# Side-chain edits in a minibinder against plant SAR1A

SAR1A is a small GTP-binding protein that initiates COPII vesicle formation at the endoplasmic reticulum. The target here is a sequence from flowering plants (Mesangiospermae) that may cover only part of the protein.

Target sequence: MLVFWLLSDQVDAVVYLVDAYDKERFAESKKELDALLSDDSLANVPFLILGNKIDIPYAASEDELRFHLGLNNFTTGKGKVNLTDSNVRPLEVFMCSIVRKMGYGDGFKWVSQYIK

Starting design, a 70-residue minibinder: QSKLVQDVKEFLRLYDEVYNFFGPNRKIFVHQVPFVEESDSPEEIEEAKRLLEEIAAEIERRHRRRAANQ

Computed backbone of the complex, before any changes:
């Protein structure tokens, strides 16, 4: 059951989790991400993509994940994005290990720049 | 412990960490691909459902208590 999201204000940010070890599902992860990116209600919402499970050997690298998710020319840089210059939605990839409690904190800090 | 159950636990851990960092007044949509795949057994699916419901409810209760204590 997909959650019905009716909020008084819109979503402040999206955190999209991808299993970087489970490469067989990258195509599905891309499909789900593309659906969110094309959703008009999220058009001005910053996206934080988290590539999880880097603690497991042979998990995809950040560059591999960017390639398979079609993000090579889509991310806006891990520095500050000037929204007044374009209709560019902040979007970036951070690799993490939830089990080891590593990496996602930097992603949270990055995306929080775009949340008031 | 199956992959399905592990994935649900890690997702809920992330959800809790998002809540801890951003607080109750931010609307953060945490999402991933559906947990359940066609190859998962009914027993694994039921265990994952129970975990999702129990842990999500506990996270929501804890965060409501924090908001009430401001």
């Amino acid at each position: 059951m997909l959650v019905f999201w009716l909020l008084s204000d819109q979503v402040d940010a999206v955190v999209y989790l991808v299993d970087a070890y489970d490469k067989e599902r990258f195509a599905e992860s891309k499909k789900e991400l593309d659906a969110l990116l094309s959703d008009d209600s999220l058009a001005n919402v910053p996206f934080l993509i988290l590539g999880n499970k880097i603690d497991i050997p042979y998990a995809a690298s950040e560059d591999e994940l960017r390639f398979h998710l079609g993000l090579n020319n889509f991310t806006t840089g891990k520095g500050k994005v000037n929204l007044t210059d374009s209709n560019v939605r902040p979007l970036e990839v951070f690799m993490c290990s939830i089990v080891r409690k590593m990496g996602y904190g930097d992603g949270f800090k990055w995306v929080s720049q775009y949340i008031k | 412990q199956s992959k399905l159950v592990q994935d649900v636990k890690e997702f809920l851990r992330l959800y809790d960490e998002v809540y801890n960092f951003f607080g109750p007044n931010r609307k953060i949509f945490v999402h991933q691909v559906p947990f359940v795949e066609e190859s998962d057994s009914p027993e694994e699916i039921e265990e994952a459902k129970r975990l999702l419901e129990e842990i999500a409810a506990e996270i929501e209760r804890r965060h409501r208590r924090r908001a009430a204590n401001q």

The site has two adjoining parts. The binder's first helix lies across a largely hydrophobic surface that includes the target's Leu17, Ile98, Tyr104 and Phe108. A binder strand pairs with the target strand running from Ala13 to Leu17, and the loop after it reaches the target helix carrying Arg25.

All structures and outcomes here are model predictions, with no experimental testing. Each step edits the binder and compares the result with the reference, the best design so far, which is initially the starting design.

## The first helix and the paired strand

Step 1 applies R13K+E17P to the first helix, where Arg13 rests on the target's Ile98 and Glu17 on its Tyr104. The variant is expected to be a weaker binder and is dropped. Pro17 still meets Tyr104, but Lys13 only grazes Ile98, and the binder's Leu14 loses the target's Leu17, Leu50 and Phe108. Proline may distort the helix, although the two edits cannot be judged separately.

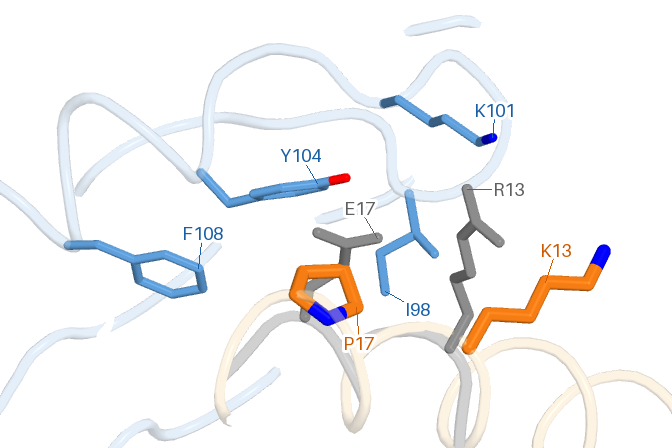
R13K+E17P near the target's Ile98, Tyr104 and Phe108, with old side chains gray, new ones orange and target residues blue. In every panel, a dashed line is a polar contact in that particular model; the text goes by what most predictions agree on, which may be fewer bonds.

Step 2, F29P, replaces a strand residue that packs against the target's Trp5, Val14 and Leu36 and forms backbone hydrogen bonds with Ala13 and Val15. Expected binding is about the same, and the reference stands. Pro29 keeps the Val15 bond and touches Val11, but loses the other contacts. New packing by the binder's Lys27 and Val30 may compensate.

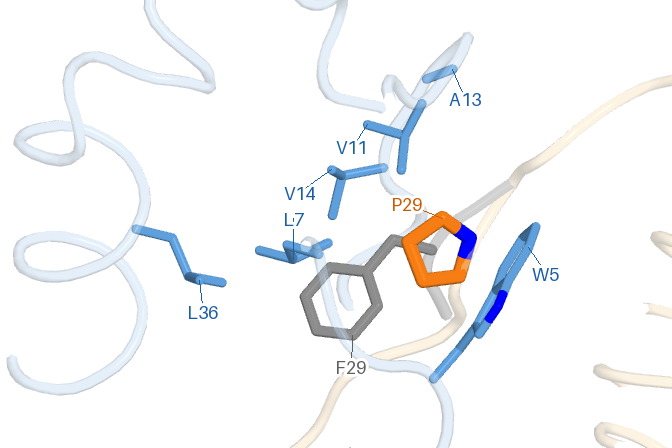
F29P with the target's Trp5, Val11, Ala13, Val14 and Leu36.

In step 3, I28E changes the neighboring residue, which sits on the target's Ala13 and Val15. A weaker binder is expected, so Ile28 stays. Glu28 makes only glancing contacts, and the binder's Val33 loses much of its hold on the target's Arg25 helix. A carboxylate probably suits this nonpolar patch poorly.

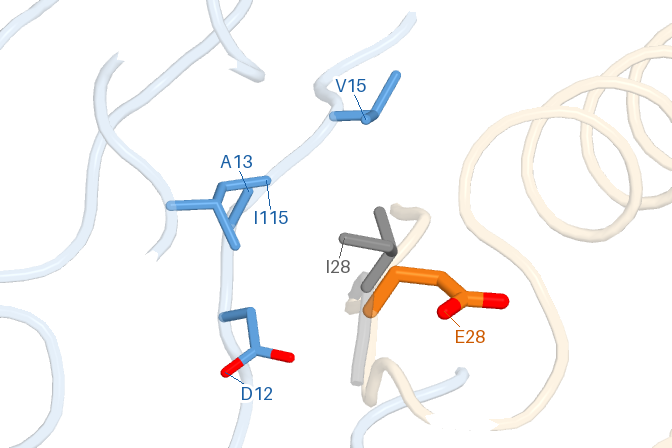
I28E with the target's Asp12, Ala13, Val15 and Ile115.

Step 4 is H31V. The binder's His31 pairs through its backbone with the target's Val15 and Leu17 and packs against Tyr16 and Leu36. The variant is expected to bind about as well as the reference and is not adopted. Val31 retains all these contacts, consistent with valine's preference for strands.

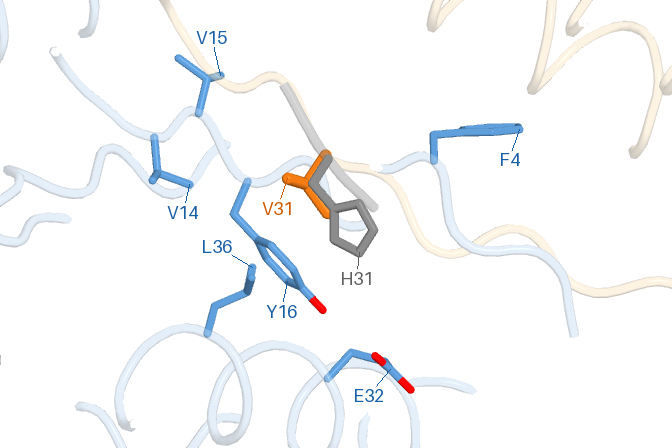
H31V with the target's Val15, Tyr16, Glu32 and Leu36.

## The helix face and the loop that follows it

Step 5 introduces R26Q in the loop before the strand, where Arg26 lies against the target's Ile115 and hydrogen bonds to the backbone of Lys116. No real change in binding is expected, and the reference is kept. Gln26 preserves the Ile115 contact without the hydrogen bond, suggesting that neither the bond nor the charge is essential.

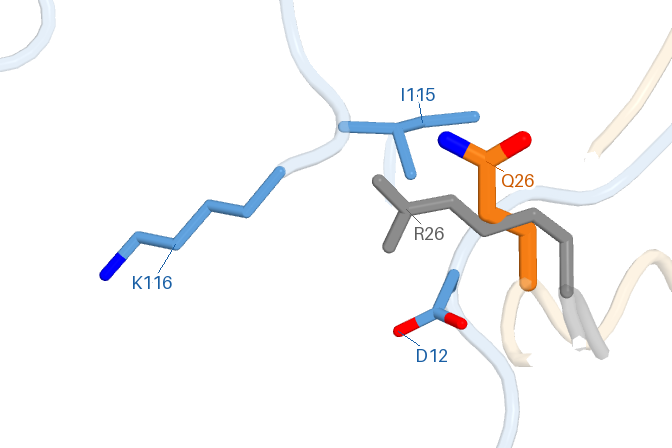
R26Q with the target's Asp12, Ile115 and Lys116.

Step 6 combines E10D+L14Y. The binder's Glu10 hydrogen bonds to the target's Asn52 and packs against Ile98 and Val99, while its Leu14 sits among Leu17, Leu50, Ile98 and Phe108. This design is expected to be a much weaker binder and is discarded. The shorter Asp10 loses the hydrogen bond and most of its packing, whereas Tyr14 keeps the leucine's partners and adds Val15. Lost reach, a bulky polar ring in a hydrophobic pocket, or both could be responsible.

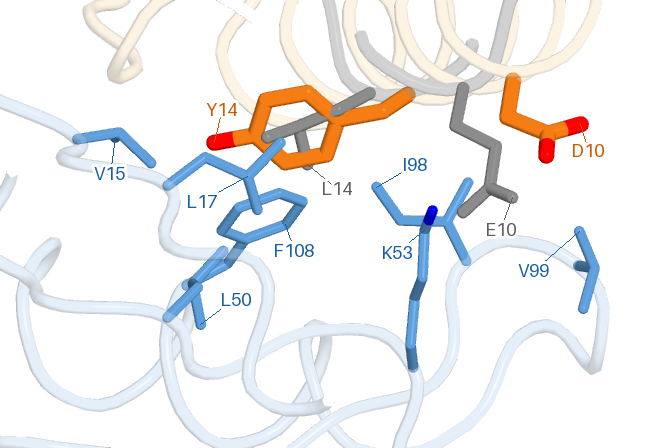
E10D+L14Y with the target's Leu17, Leu50, Ile98, Val99 and Phe108.

Step 7, V18I, enlarges a helix residue that touches the target's Phe108. Expected binding strength is essentially unchanged, so Val18 remains. Ile18 reaches the target's Val15 as well as Phe108. There appears to be room for the added carbon, but little benefit from it.

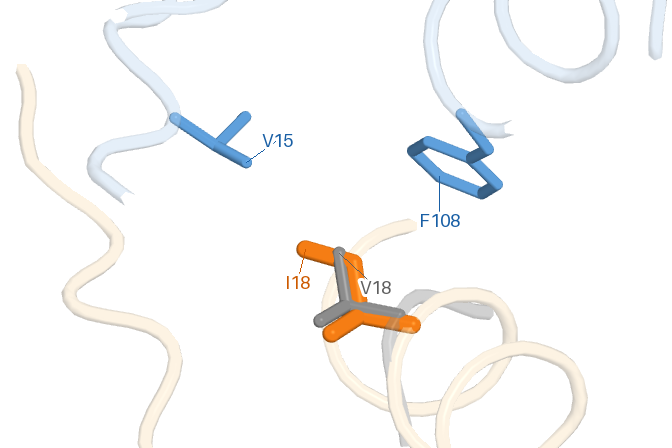
V18I with the target's Val15 and Phe108.

In step 8, F21I replaces a ring that lies against the target's Phe108 and Lys109. The result is expected to be a weaker binder and is not retained. Ile21 contacts only Phe108, so the shorter, branched side chain probably covers too little of this target helix.

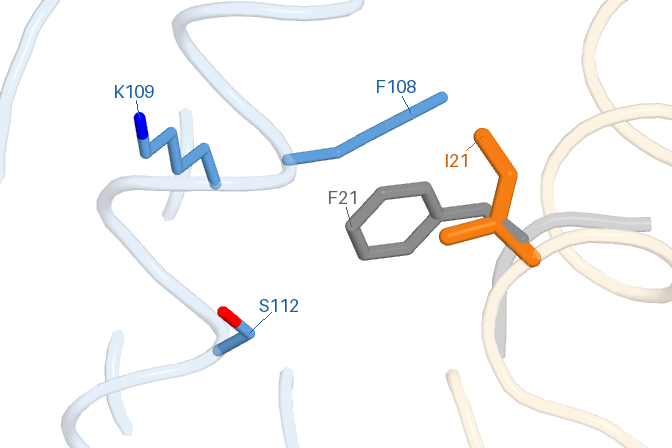
F21I with the target's Phe108, Lys109 and Ser112.

Step 9 applies F22P at the end of the first helix, where Phe22 packs against the target's Phe108, Val111, Ser112 and Ile115. Weaker binding is expected, and the reference holds. Pro22 has no stable contact with the target. Loss of the ring's broad packing is the likely cause, perhaps compounded by proline's constraint on the backbone.

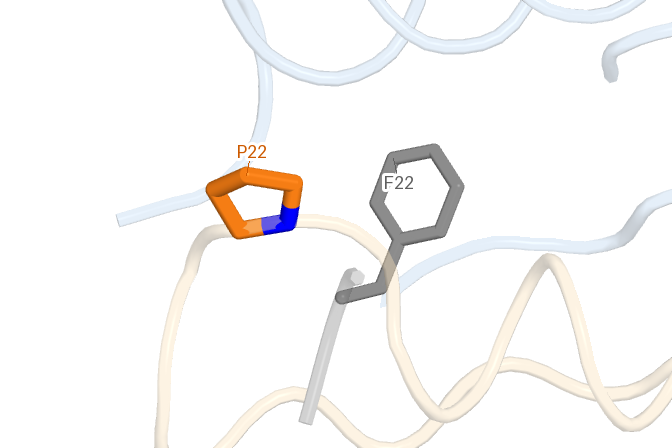
F22P, with the old binder laid onto the new pose and no target residue close enough to draw.

Step 10 makes R13I+E44D. The binder's Arg13 rests on the target's Ile98, while Glu44, in the second helix, has no lasting target contact. The variant is expected to be a stronger binder and becomes the reference. Ile13 keeps the Ile98 contact, and Asp44 stays clear of the target. A nonpolar side chain plausibly suits Ile98 better than arginine or the lysine of step 1, but neither edit is tested alone.

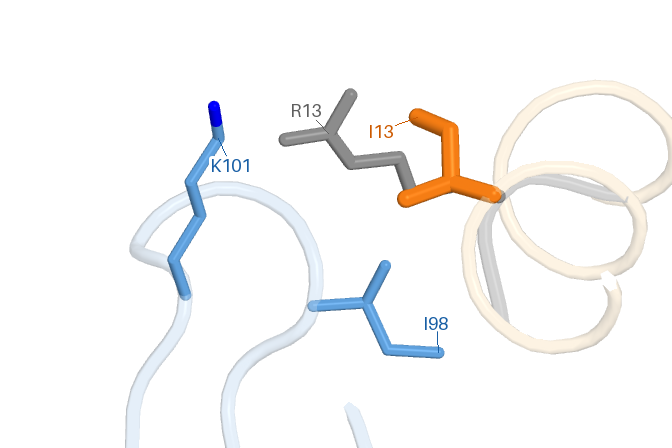
R13I with the target's Ile98 and Lys101.

## The margins of the helix and the flanking loops

Step 11 applies F21Y+E37D to this reference. Phe21 covers the target's Phe108 and Lys109, and the binder's Glu37 lies against the target's Arg25, near the like-charged Asp22. The pair is expected to give a weaker binder and is set aside. Tyr21 retains only Phe108, and Asp37 no longer holds any steady contact. The loss of Lys109 echoes step 8, though the shortened acid may also contribute.

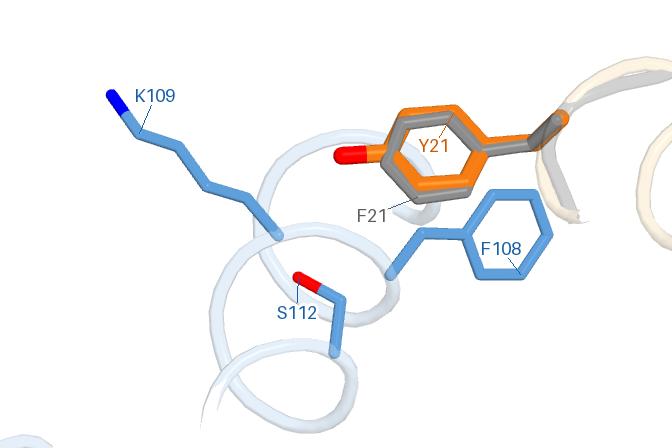
F21Y with the target's Phe108, Lys109 and Ser112.

Step 12, R26F, returns to the arginine that contacts the target's Ile115 and the Lys116 backbone. A much weaker binder is expected, so Arg26 is kept. Phe26 packs against Ile115 and Asp12 and makes no hydrogen bond. Glutamine lost that bond without penalty, so the more likely problem is a rigid, nonpolar ring beside the target's charged Asp12.

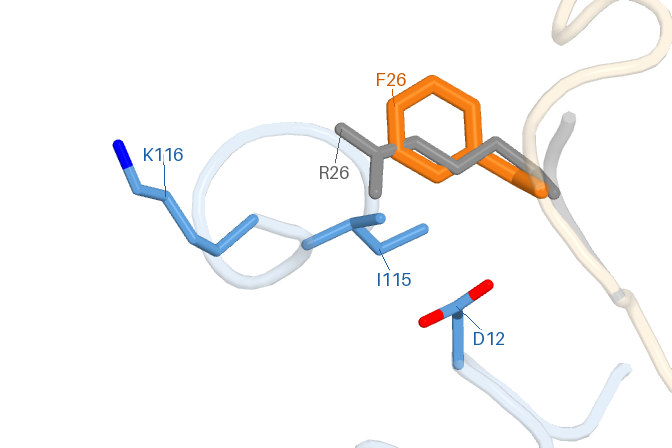
R26F with the target's Asp12, Ile115 and Lys116.

In step 13, F11Y adds a hydroxyl to a first-helix residue that only brushes the target's Leu17. The design is expected to be neither a stronger nor a weaker binder, and the reference stays. Tyr11 makes the same marginal contact, so the hydroxyl appears to find no partner on the target.

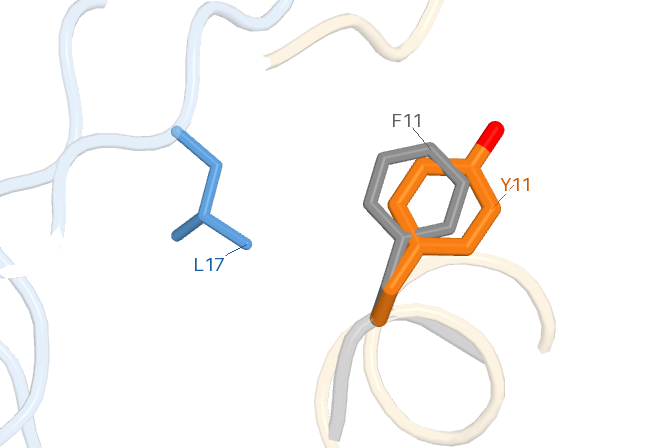
F11Y with the target's Leu17.

Step 14 pairs E17D+P34D. The binder's Glu17 now lies against the target's Tyr104 and Phe108, and Pro34, in the loop after the strand, makes a backbone hydrogen bond to the target's Arg25. Expected binding is much weaker, and both edits are dropped. Asp17 gains a hydrogen bond to Tyr104 but loses Phe108. Asp34 keeps the backbone bond and touches the target's Met1, yet the binder's Val33 and Glu37 stop packing against Arg25. A loop loosened by losing its proline could explain this, as could poorer packing at position 17.

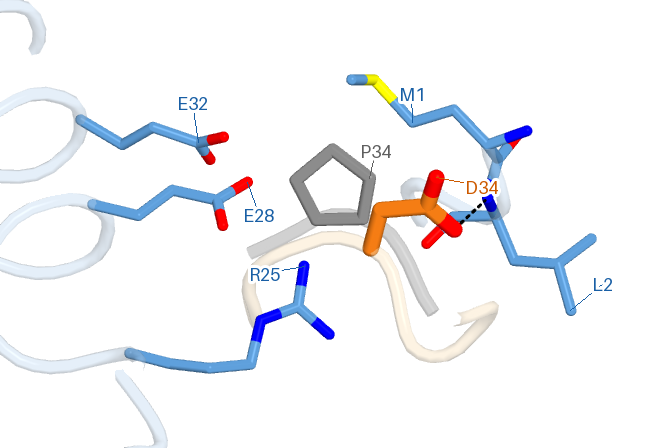
P34D with the target's Met1, Leu2, Arg25, Glu28 and Glu32.

Step 15 is Y19L, at a first-helix position with no persistent target contact. This variant is expected to be a stronger binder and replaces the reference. Leu19 also stays off the target, and the only added contact, between the binder's Val30 and the target's Val15, has appeared in unimproved designs too. The contacts therefore do not explain the gain. Leucine may stabilize the binder's own helix or core.

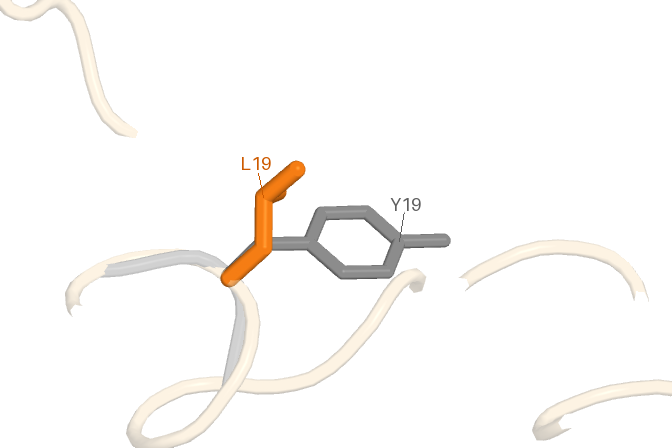
Y19L, with no target residue close enough to draw.

Step 16 edits both loops with P24I+P34F. Pro24 has no steady target partner, while Pro34 touches the target's Met1 and bonds through its backbone to Arg25. The design is expected to be a weaker binder and is not carried forward. Ile24 remains out of contact, and Phe34 trades the proline's contacts for a backbone bond with the target's Leu2. The binder's Val33 loses the target's Arg25 and Glu28, although its Phe35 picks them up. As in step 14, replacing Pro34 may reshape the loop, but the second edit clouds the attribution.

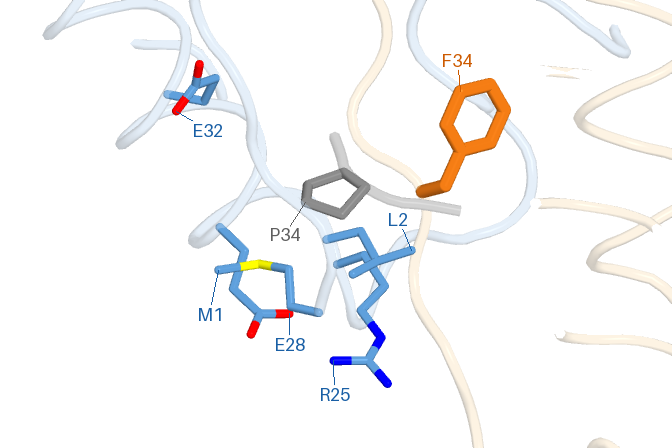
P34F with the target's Met1, Leu2, Arg25, Glu28 and Glu32.

## The strand and the inner side of the helix

Step 17 repeats H31V on the current reference, where His31 still pairs with the target's Val15 and Leu17 and packs against Tyr16 and Leu36. Here a weaker binder is expected, and histidine stays. Val31 keeps those contacts and adds Trp5, but the binder's Glu10, Phe29 and Val30 lose the target's Ile98, Leu36 and Val15, respectively. Given the neutral result in step 4, the edit's effect seems to depend on the surrounding sequence and pose.

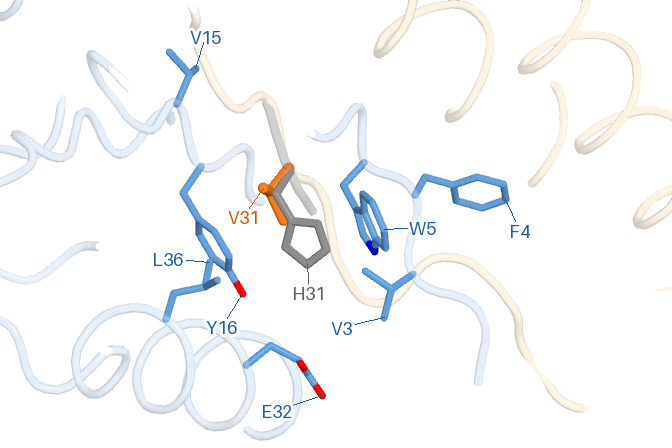
H31V with the target's Trp5, Val15, Tyr16 and Leu36.

Step 18 revisits F11Y, with the binder's Phe11 now packed against the target's Phe4. Binding is expected to be about the same, leaving the reference in place. Tyr11 gives up Phe4 and only skims Leu17, which suggests that the Phe4 contact contributes little.

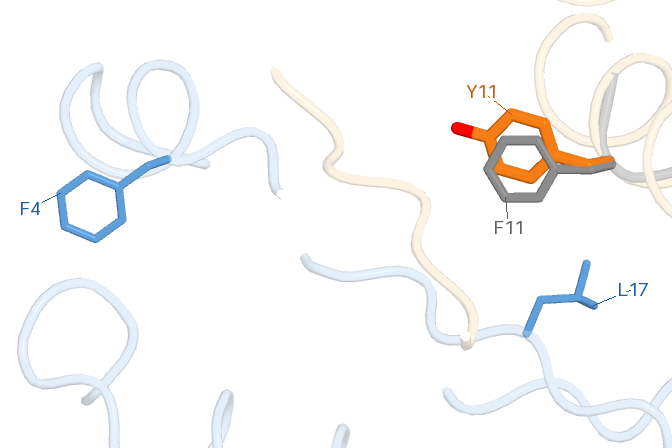
F11Y with the target's Phe4 and Leu17.

Step 19 makes E10N+V18L. The binder's Glu10 bonds to the target's Asn52 and lies against Ile98 and Val99, and its Val18 touches Phe108. The variant is expected to be a weaker binder and is dropped. Leu18 adds Val15, as the tolerated isoleucine did, while Asn10 loses the hydrogen bond and most of its packing, as aspartate did. This points toward the shortened side chain at position 10, without ruling out an effect of leucine.

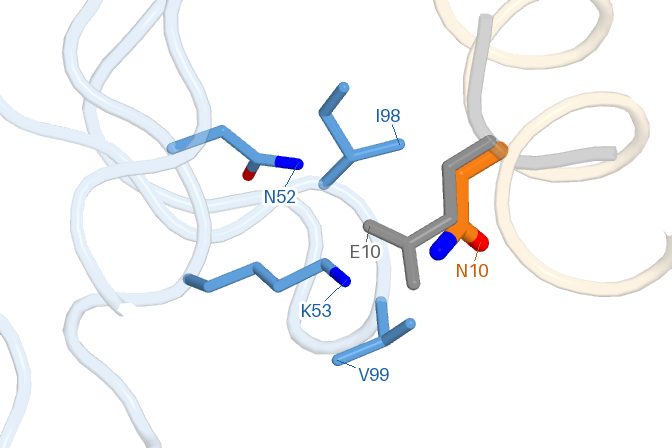
E10N with the target's Asn52, Lys53, Ile98 and Val99.

## What the target wants from a binder

The best design comes from step 15 and carries R13I+Y19L+E44D. It is expected to be a much stronger binder than the starting design, and its interface is predicted with confidence.

Final design: QSKLVQDVKEFLILYDEVLNFFGPNRKIFVHQVPFVEESDSPEDIEEAKRLLEEIAAEIERRHRRRAANQ

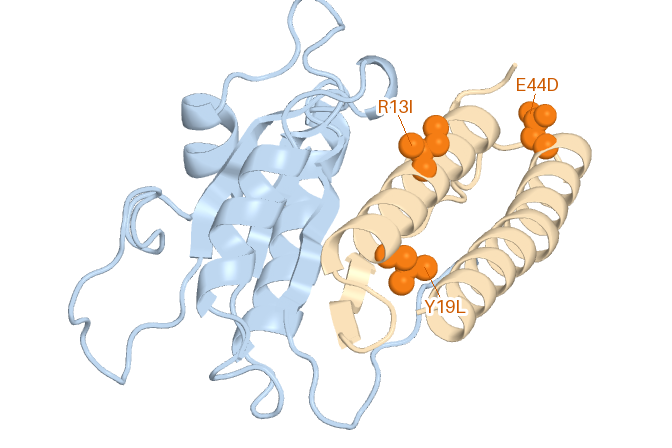
The whole final complex, with the target pale blue, the binder pale orange and side chains that differ from the start as orange spheres.

The predictions favor a helix with a hydrophobic face over the target's Ile98 and Phe108. Single edits support phenylalanine at binder positions 21 and 22, and valine or isoleucine at 18. Paired edits give less direct support for Ile13, Leu14 and the full-length glutamates at 10 and 17, which reach the target's Asn52 and Phe108, respectively. Leu19 is favored despite making no steady target contact. The binder's Lys3 and Asp7 form salt bridges with the target's Asp19, Asp22 and Lys53, but no step tests them.

Along the strand, the predictions favor backbone pairing, a nonpolar side chain at binder position 28 facing the target's Ala13 and Val15, and histidine at 31. Position 26 suits a flexible polar residue, and Pro34 is best retained beside the target's Arg25. Positions 11 and 29 tolerate the substitutions tried.

The clearest things to avoid are a phenylalanine at binder position 26, an acid at 28, and loss of the ring at 21 or 22. Designs that shorten Glu10 or place proline in the first helix are also expected to be weaker binders.